# Nanobody design against the antitoxin HigA

Target, the HigA antitoxin of a Chitinophagaceae HigAB toxin-antitoxin module: MEHITSKKMYHETMAEIEAIMAKGSANLTPEDDEKLDRLSEAVEIWEAKHYPMPMKPDFKTVIYHVMITNGFNQTQLSEELRISKAYLSGLLKGSKNPNLDIVKSLHNRFHLDGNMLLDCV

Starting nanobody (VHH): QVKLEESGGGSVQTGGSLRLTCAASGRTSSNKVMGWFRQAPGKEREFVSGINLKYGYTGYADSVKGRFTISRDNAKNTVDLQMNSLKPEDTAIYYCAAAVLYVDYSDIGRYLYWGQGTQVTVSS

The predicted pose of the binder on its target:
């Protein structure tokens, strides 16, 4: 199965899925079904790292999502983001505010949408 | 192809409860989100509730928050909607829907598969 490696490739894959869906479920061929399965799985893998969250999450929800989708505990995530455990704990409790560096790190390392991240701060 | 089949609809008095079940069959592994929508006579189909099948995150329309609970059983390929404290304004045909992408639960145009609907009637 294809592996999505860029935001450009992600958008191209999404357009392909949408073209298949536009036929309507009653008009899908077995080949369409197989392609839809392959492409949706590729999209799922890519989105698990970036954000498939509903609506406008708060910042701690974004952090929990990253931990869950990557199998990280707080220690592991603090290491991935190159921040202290104390700072991460404060972000989760609401006693610390996110700064631009952590927003950039989430965007760059986990491919989360920058506009969504900025809406959370 | 995915087939969705709703069950559990019926008539109940104001304040009562019903539990709807949506059973999915076919190529269900591609489903990412399932949702419940409803349509009252003379109205547009509207979002009720949705669930992310992988992580279990849920969403609800404001009009049902605190009264309705969506849940999933991935082993059975079912999604349930527990409806408590029912009101006459909840009277509608309830539809189960499935999307193959992780999408805003309320975005009706992003759901590819739909059930045929089950009637819920709440009398005074």
């Amino acid at each position: 199965m294809e592996h999505i490696t860029s935001k450009k490739m992600y958008h191209e894959t999404m357009a392909e899925i949408e073209a298949i869906m536009a036929k309507g479920s009653a008009n899908l061929t077995p080949e369409d079904d197989e392609k839809l399965d392959r492409l949706s799985e590729a999209v799922e893998i890519w989105e698990a790292k970036h954000y498939p969250m509903p609506m406008k999450p708060d910042f701690k929800t974004v952090i929990y999502h990253v931990m869950i989708t990557n199998g990280f505990n707080q220690t592991q995530l603090s290491e991935e983001l190159r921040i202290s455990k104390a700072y991460l704990s404060g972000l989760l409790k609401g006693s610390k505010n996110p700064n631009l560096d952590i927003v950039k790190s989430l965007h760059n390392r986990f491919h989360l949408d920058g506009n969504m991240l900025l809406d959370c701060v | 192809q995915v087939k969705l089949e709703e069950s559990g609809g019926g008539s109940v008095q104001t304040g009562g409860s019903l539990r709807l079940t949506c059973a999915a069959s076919g190529r269900t592994s591609s489903n990412k989100v399932m949702g419940w929508f409803r349509q009252a006579p003379g109205k547009e189909r509207e979002f009720v509730s949705g669930i992310n099948l992988k992580y279990g995150y849920t969403g609800y329309a404001d009009s049902v928050k605190g009264r309705f609970t969506i849940s999933r059983d991935n082993a059975k390929n079912t999604v349930d909607l527990q409806m408590n404290s029912l009101k006459p304004e909840d009277t509608a045909i309830y539809y189960c829907a499935a999307a193959v992408l992780y999408v805003d639960y309320s975005d009706i145009g992003r759901y590819l598969y739909w059930g045929q609907g089950t009637q819920v009637t709440v009398s005074s």

Residues are numbered sequentially along each chain, not by an antibody scheme. The site was mostly helical, with a hydrophobic patch (target M14, I17, M21 and L36) near a series of acids (E18, D33, D37 and E44). The starting binder met the patch with V100, L101 and L112 of CDR3, and the acids with R27, K32, K54 and R110.

Every structure and effect on binding described here came from computation, not experiment. Each round modified the reference, meaning the best design so far, and was compared with it.

## 1. G59L, V100L and V103I

These replacements were predicted to impair binding, and the starting design remained the reference. In CDR3, V100 had rested against target L36, while V103 and CDR2's G59 had no stable partners. All three grew bulkier, but the variant could not be placed reliably on the target, leaving the cause unclear.

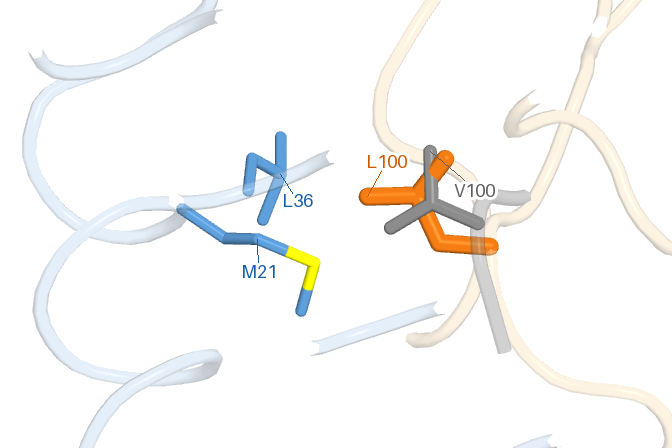
V100L overlaid on the earlier pose near target M21 and L36, with the old side chain gray, the new one orange and target residues blue. Throughout, dashed lines are the polar contacts of just the one model drawn; the text follows the consensus of the predictions, so the two can differ.

## 2. G59L, V100L and R110K

Predicted affinity increased greatly, and this variant became the reference. The longer L100 reached target M21 as well as L36, plausibly filling the hydrophobic patch better. K110 in CDR3 kept the salt bridge to target E18, and L59 only grazed target E80 and R109.

CDR2 also gained contacts: N52 hydrogen-bonded to the target T69 backbone, and Y57 hydrogen-bonded to target H65 and lay against N70. Binder Y102 stopped nestling against target E44. Since round 1 also contained G59L and V100L, that pair did not guarantee a gain, and no single replacement could be credited.

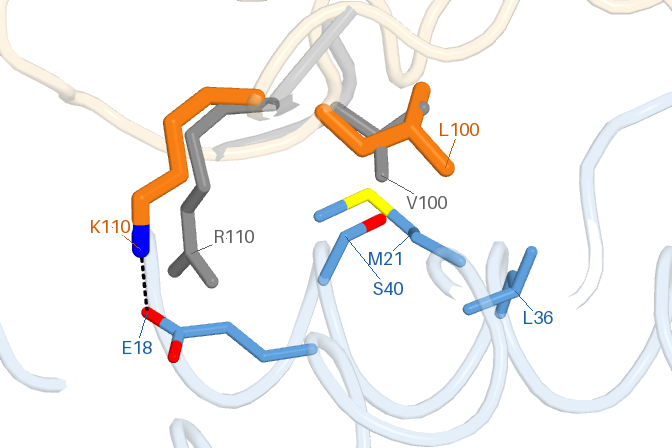
V100L and R110K near target E18, M21, L36 and S40, with the old binder overlaid on the new pose.

## 3. T58Y, L59F and Y113S

The variant was predicted to bind far more weakly and was dropped. In CDR2, T58 had made a backbone hydrogen bond to target R109, and L59 had been peripheral. CDR3's Y113 had covered target S25 and hydrogen-bonded to D33, a reach that serine lacks. No dependable complex emerged to distinguish that loss from crowding by the new rings.

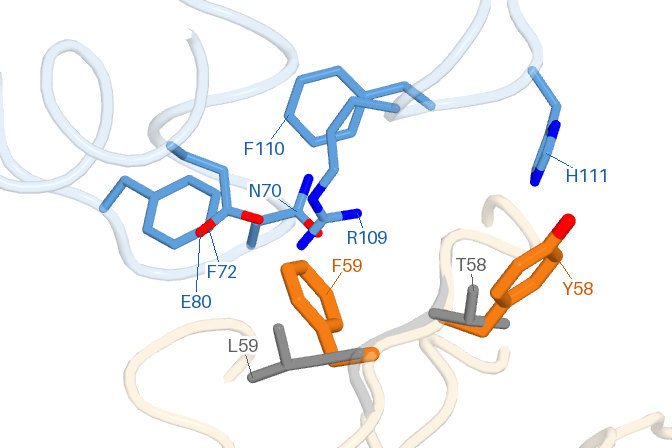
T58Y and L59F overlaid on the earlier pose near target R109, F110 and H111.

## 4. R27E, L101M and Y105Q

A large decrease in predicted affinity ruled out this set, whose binding mode was uncertain. R27 in CDR1 had formed a salt bridge with target D37, which glutamate would probably repel. In CDR3, L101 had sat against target M14, I17, E18 and M21, while Y105 had hydrogen-bonded to N70 and the T69 backbone. Any of the three could have been responsible.

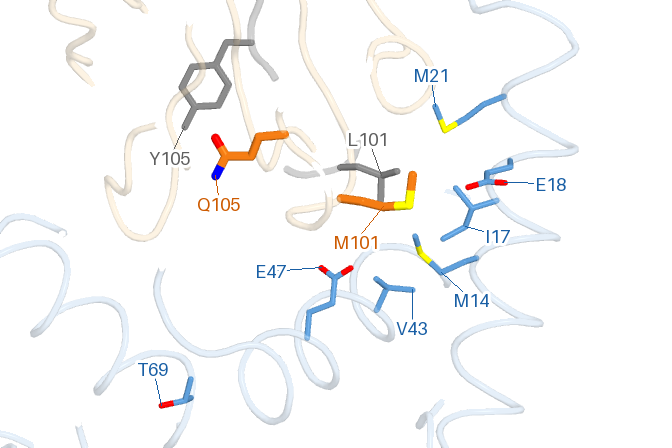
L101M and Y105Q with target M14, I17, M21 and T69 among the surrounding residues.

## 5. S30D and Y57T

This pair was predicted to impair binding severely and was not kept. S30 in CDR1 had hydrogen-bonded to target D37 and S40, so aspartate would put like charges together. Y57 had hydrogen-bonded to target H65 and lain against H65, T69, N70, F110 and L112, too broad a surface for threonine. Both explanations were plausible, but there was no reliable model to check.

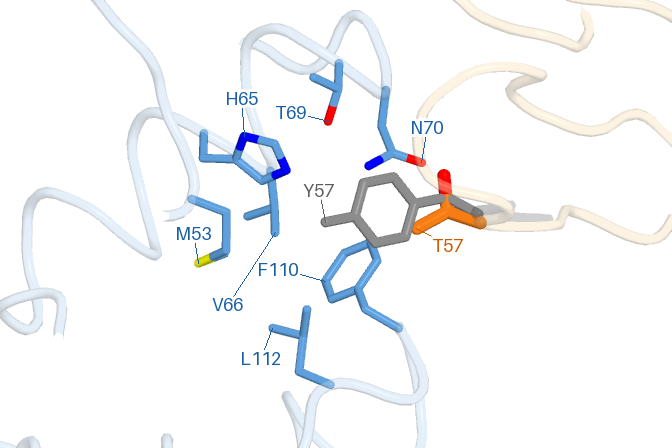
Y57T overlaid on the earlier pose near target H65, T69, N70, F110 and L112.

## 6. N52Q

With N52Q alone, predicted affinity decreased sharply, so asparagine stayed. The hydrogen bond from this CDR2 position to the target T69 backbone disappeared, and glutamine found no lasting partner. The binder shifted, and its Y55 and Y57 lost target H65. One extra methylene apparently misplaced an amide that helped position the loop.

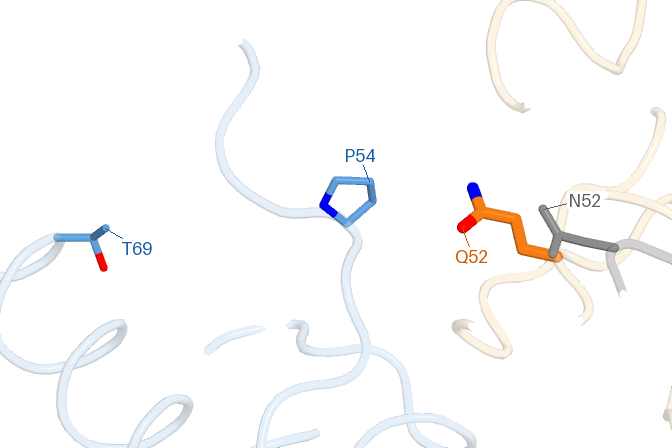
N52Q beside target P54 and T69.

## 7. K54L, V103I and L112P

Binding was predicted to be much weaker, and the reference stood. K54L removed the charge behind a CDR2 salt bridge to target E44. Binder L112 had covered target M21, G24, S25 and L28, whereas proline offers less reach and constrains the backbone. V103 had only brushed target N70 and G71. The variant had no well-defined placement, and the effects could not be separated.

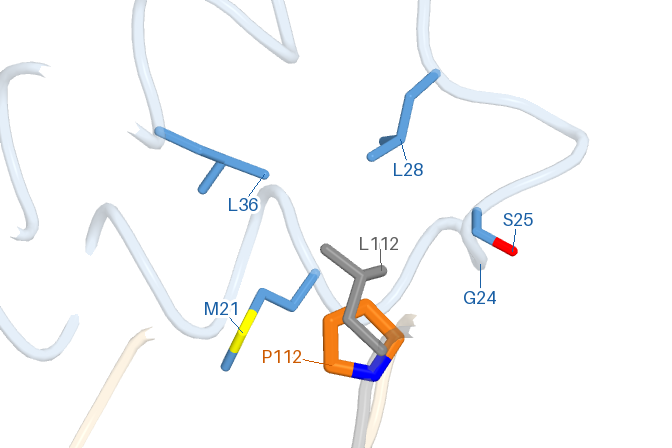
L112P overlaid on the earlier pose near target M21, G24, S25 and L28.

## 8. Y57L and Y102N

Together these decreased predicted affinity greatly and were discarded. Leucine could not reproduce Y57's hydrogen bond to target H65, and asparagine offered less surface than CDR3's Y102 had laid against target E47 and T69. Losing both rings may have undermined the interface, though no trustworthy complex showed how.

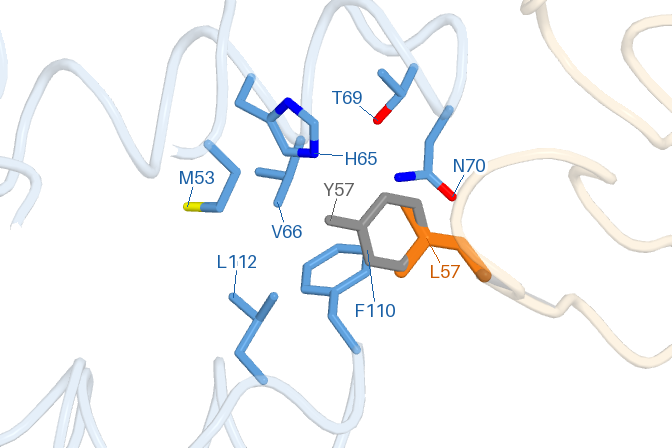
Y57L overlaid on the earlier pose near target H65, T69, N70, F110 and L112.

## 9. L101W

This replacement was predicted to impair binding heavily, and leucine was retained. It had fitted against target M14, I17, E18 and M21, while the tryptophan variant could not be docked convincingly. The rigid indole was probably too large for that space, despite being hydrophobic.

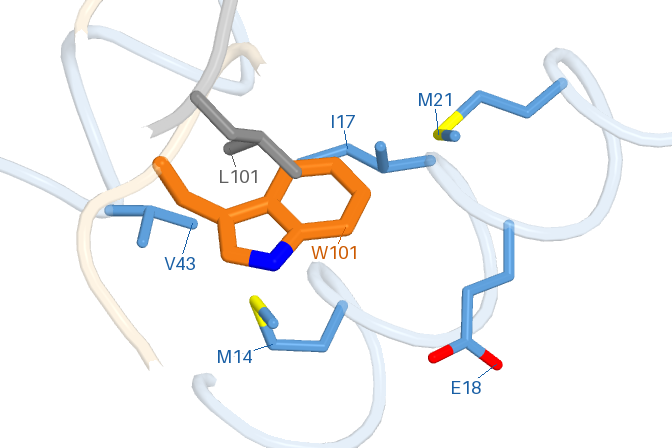
L101W among target M14, I17, E18, M21 and V43.

## 10. T58Y

The T58Y variant was predicted to bind more tightly and became the reference. Tyrosine preserved the backbone hydrogen bond to target R109, and it both leaned on and hydrogen-bonded to target H111. Its ring may have suited the histidine better than threonine did. Meanwhile, binder Y105 lost its bond to the target T69 backbone, and binder L112 lost target L28. The result suggested that round 3 had suffered from L59F, Y113S or the combination.

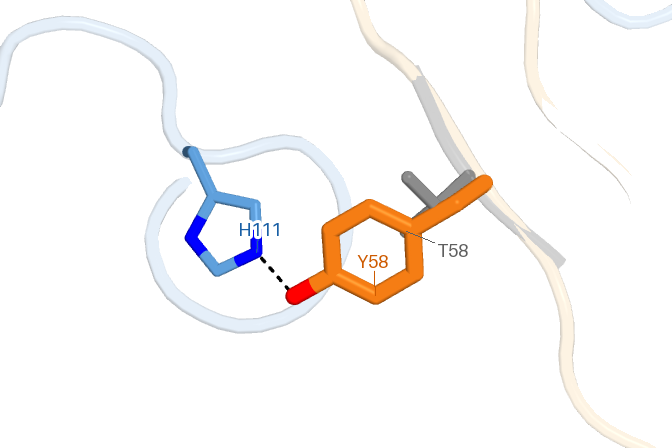
T58Y beside target H111.

## 11. K32Y and Y102L

Predicted affinity fell steeply, leaving the reference unchanged. K32 in CDR1 had lain against target E44, and Y102 had hydrogen-bonded to that acid while contacting E47 and T69. Removing a positive charge and a hydroxyl probably suited this acidic surface poorly, although the new arrangement was too uncertain to inspect.

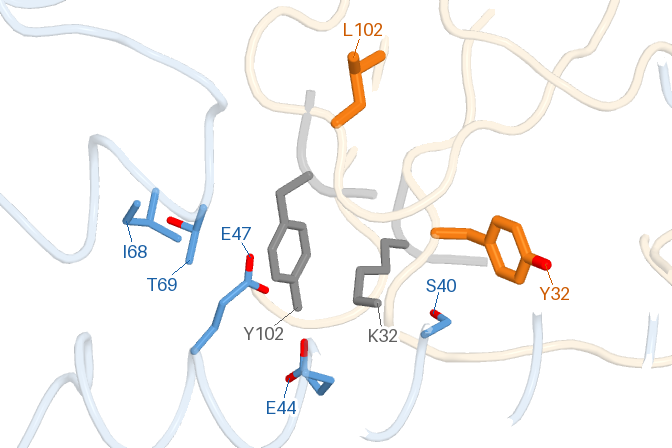
Y102L and K32Y overlaid on the earlier pose near target S40, E44, E47 and T69.

## 12. V103I

Predicted affinity was essentially unchanged, and V103I was not adopted. Like valine, isoleucine merely skimmed target N70 and G71, so its extra carbon seemed to have little to do. Binder Y102 gained target I68, while binder L112 lost target G24. V103I alone thus seemed an unlikely explanation for rounds 1 and 7.

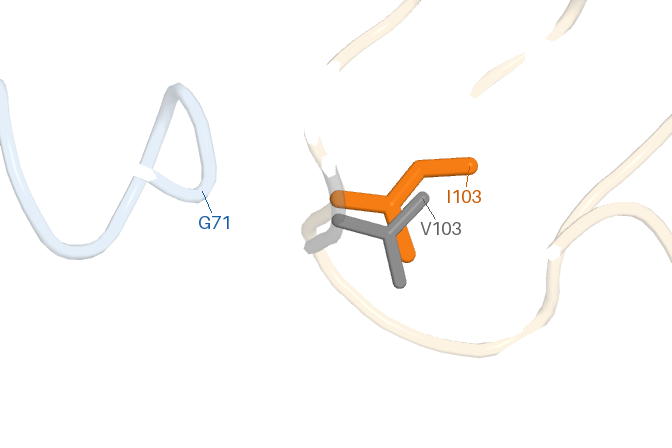
V103I beside target G71.

## 13. Y105L

Y105L was predicted to weaken binding greatly and was set aside. The tyrosine had both rested on and hydrogen-bonded to target N70. The variant yielded no credible complex, but leucine's shorter, nonpolar side chain was presumably a poor partner for that amide.

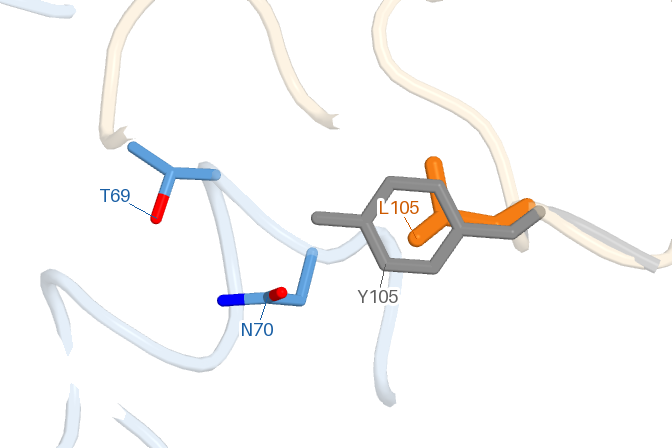
Y105L overlaid on the earlier pose near target T69 and N70.

## 14. Y58T, V103I and L112I

The combination was predicted to bind much more weakly and was not carried forward. T58 kept the same kinds of contact with target R109 and H111, so their presence alone could not explain tyrosine's earlier advantage. I103 remained marginal. I112 held target M21 and gained L28 but lost G24 and S25, perhaps because it branches nearer the backbone.

Elsewhere, binder Q1, L100 and Y102 lost target S25, M21 and E47, respectively, while L101 gained V43 and K110 settled against E18. The penalty could not be assigned to one replacement.

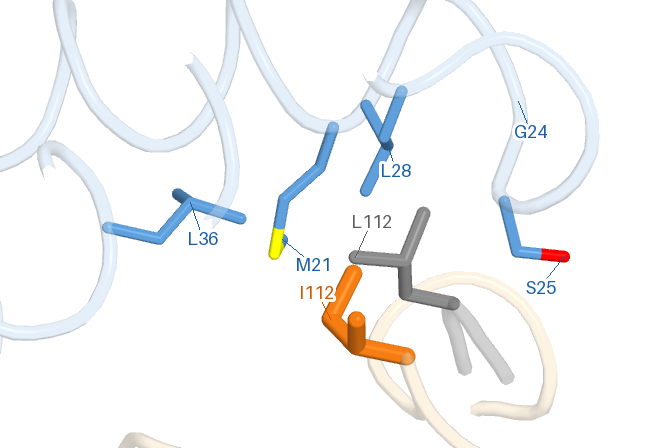
L112I near target M21, G24, S25, L28 and L36.

## 15. Y102V and D104Y

These CDR3 replacements caused a large drop in predicted affinity, and the reference held. V102 touched target T69 and N70 but lost tyrosine's contacts with E44 and E47, including the hydrogen bond. Y104 lay against target G71, F72 and Q76, where aspartate had made only glancing contact. Binder K110 and L112 gained nonpolar contacts with target E18 and L28, while Q1 lost its bond to S25. The added contacts may not have made up for losing Y102.

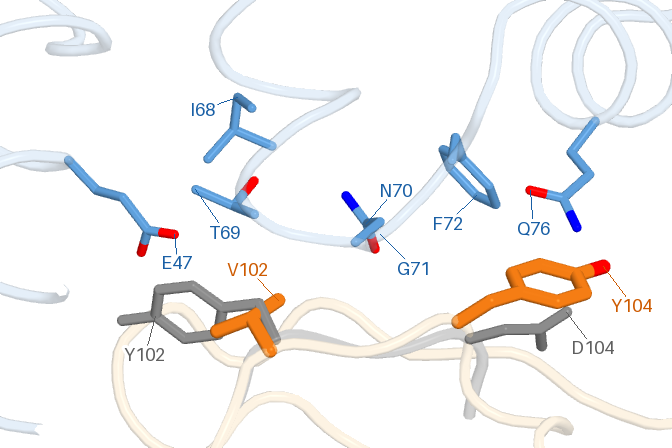
Y102V and D104Y near target E47, T69, N70, G71, F72 and Q76.

## 16. Y113K

Y113K was predicted to impair binding severely, so tyrosine stayed. It had covered target S25 and hydrogen-bonded to D33. Lysine could in principle pair with that acid, yet no reliable binding mode was found, suggesting that the ring's shape mattered more than added charge.

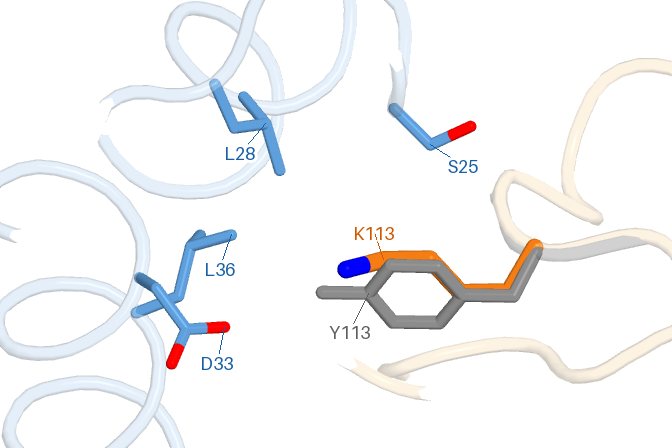
Y113K overlaid on the earlier pose near target S25, L28, D33 and L36.

## 17. S29H and L112F

Predicted affinity increased, making this variant the reference. H29 in CDR1 preserved serine's hydrogen bond to target D37. F112 kept target M21, G24 and S25 and extended to L28, while binder Y102 gained target I68. The broad ring may have covered this surface better, but neither replacement was tested alone.

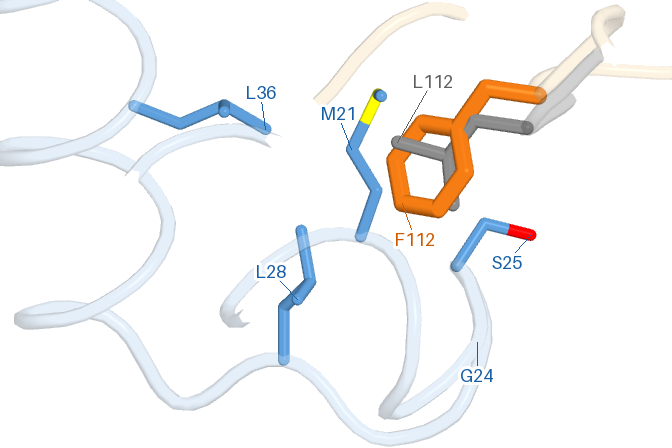
L112F near target M21, G24, S25, L28 and L36.

## Final design

The best design came from round 17 and carried S29H, T58Y, G59L, V100L, R110K and L112F. It was predicted to bind far more tightly than the start, with a confidently modelled interface.

Final sequence: QVKLEESGGGSVQTGGSLRLTCAASGRTHSNKVMGWFRQAPGKEREFVSGINLKYGYYLYADSVKGRFTISRDNAKNTVDLQMNSLKPEDTAIYYCAAALLYVDYSDIGKYFYWGQGTQVTVSS

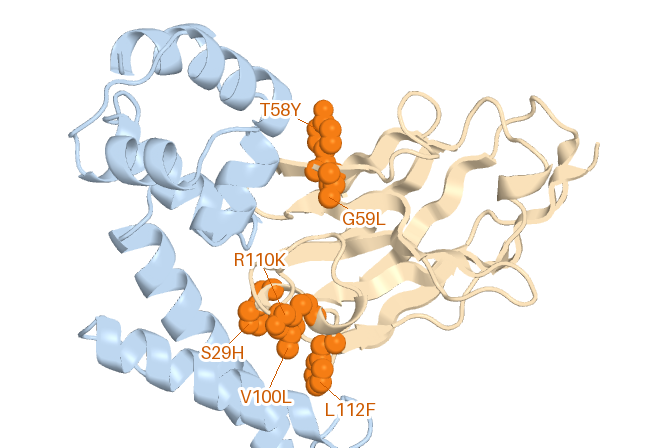
The final complex, with the target pale blue, the binder pale orange and side chains that differ from the start as orange spheres.

## What the predictions favored

At the hydrophobic patch around target M14, I17, M21, L28 and L36, the predictions favored well-fitted nonpolar side chains: binder L100, L101 and F112. Tryptophan at 101 was disfavored, as were combinations containing proline or isoleucine at 112.

Target D33, D37, E44 and E47 were best met by positive charges at binder 27, 32 and 54 and hydrogen-bond donors at 29, 30 and 102. Variants with acids at 27 or 30, or without either lysine, fared poorly, though each carried other replacements.

Around target H65, T69, N70 and H111, the predictions favored the short amide of binder N52 and tyrosines at 57, 58, 102 and 105, with another at 113 against target S25. Single replacements supported N52, Y58, Y105 and Y113 most directly, while position 103 accepted valine or isoleucine. The clearest things to avoid were lengthening N52, overfilling position 101 and giving up the interface tyrosines.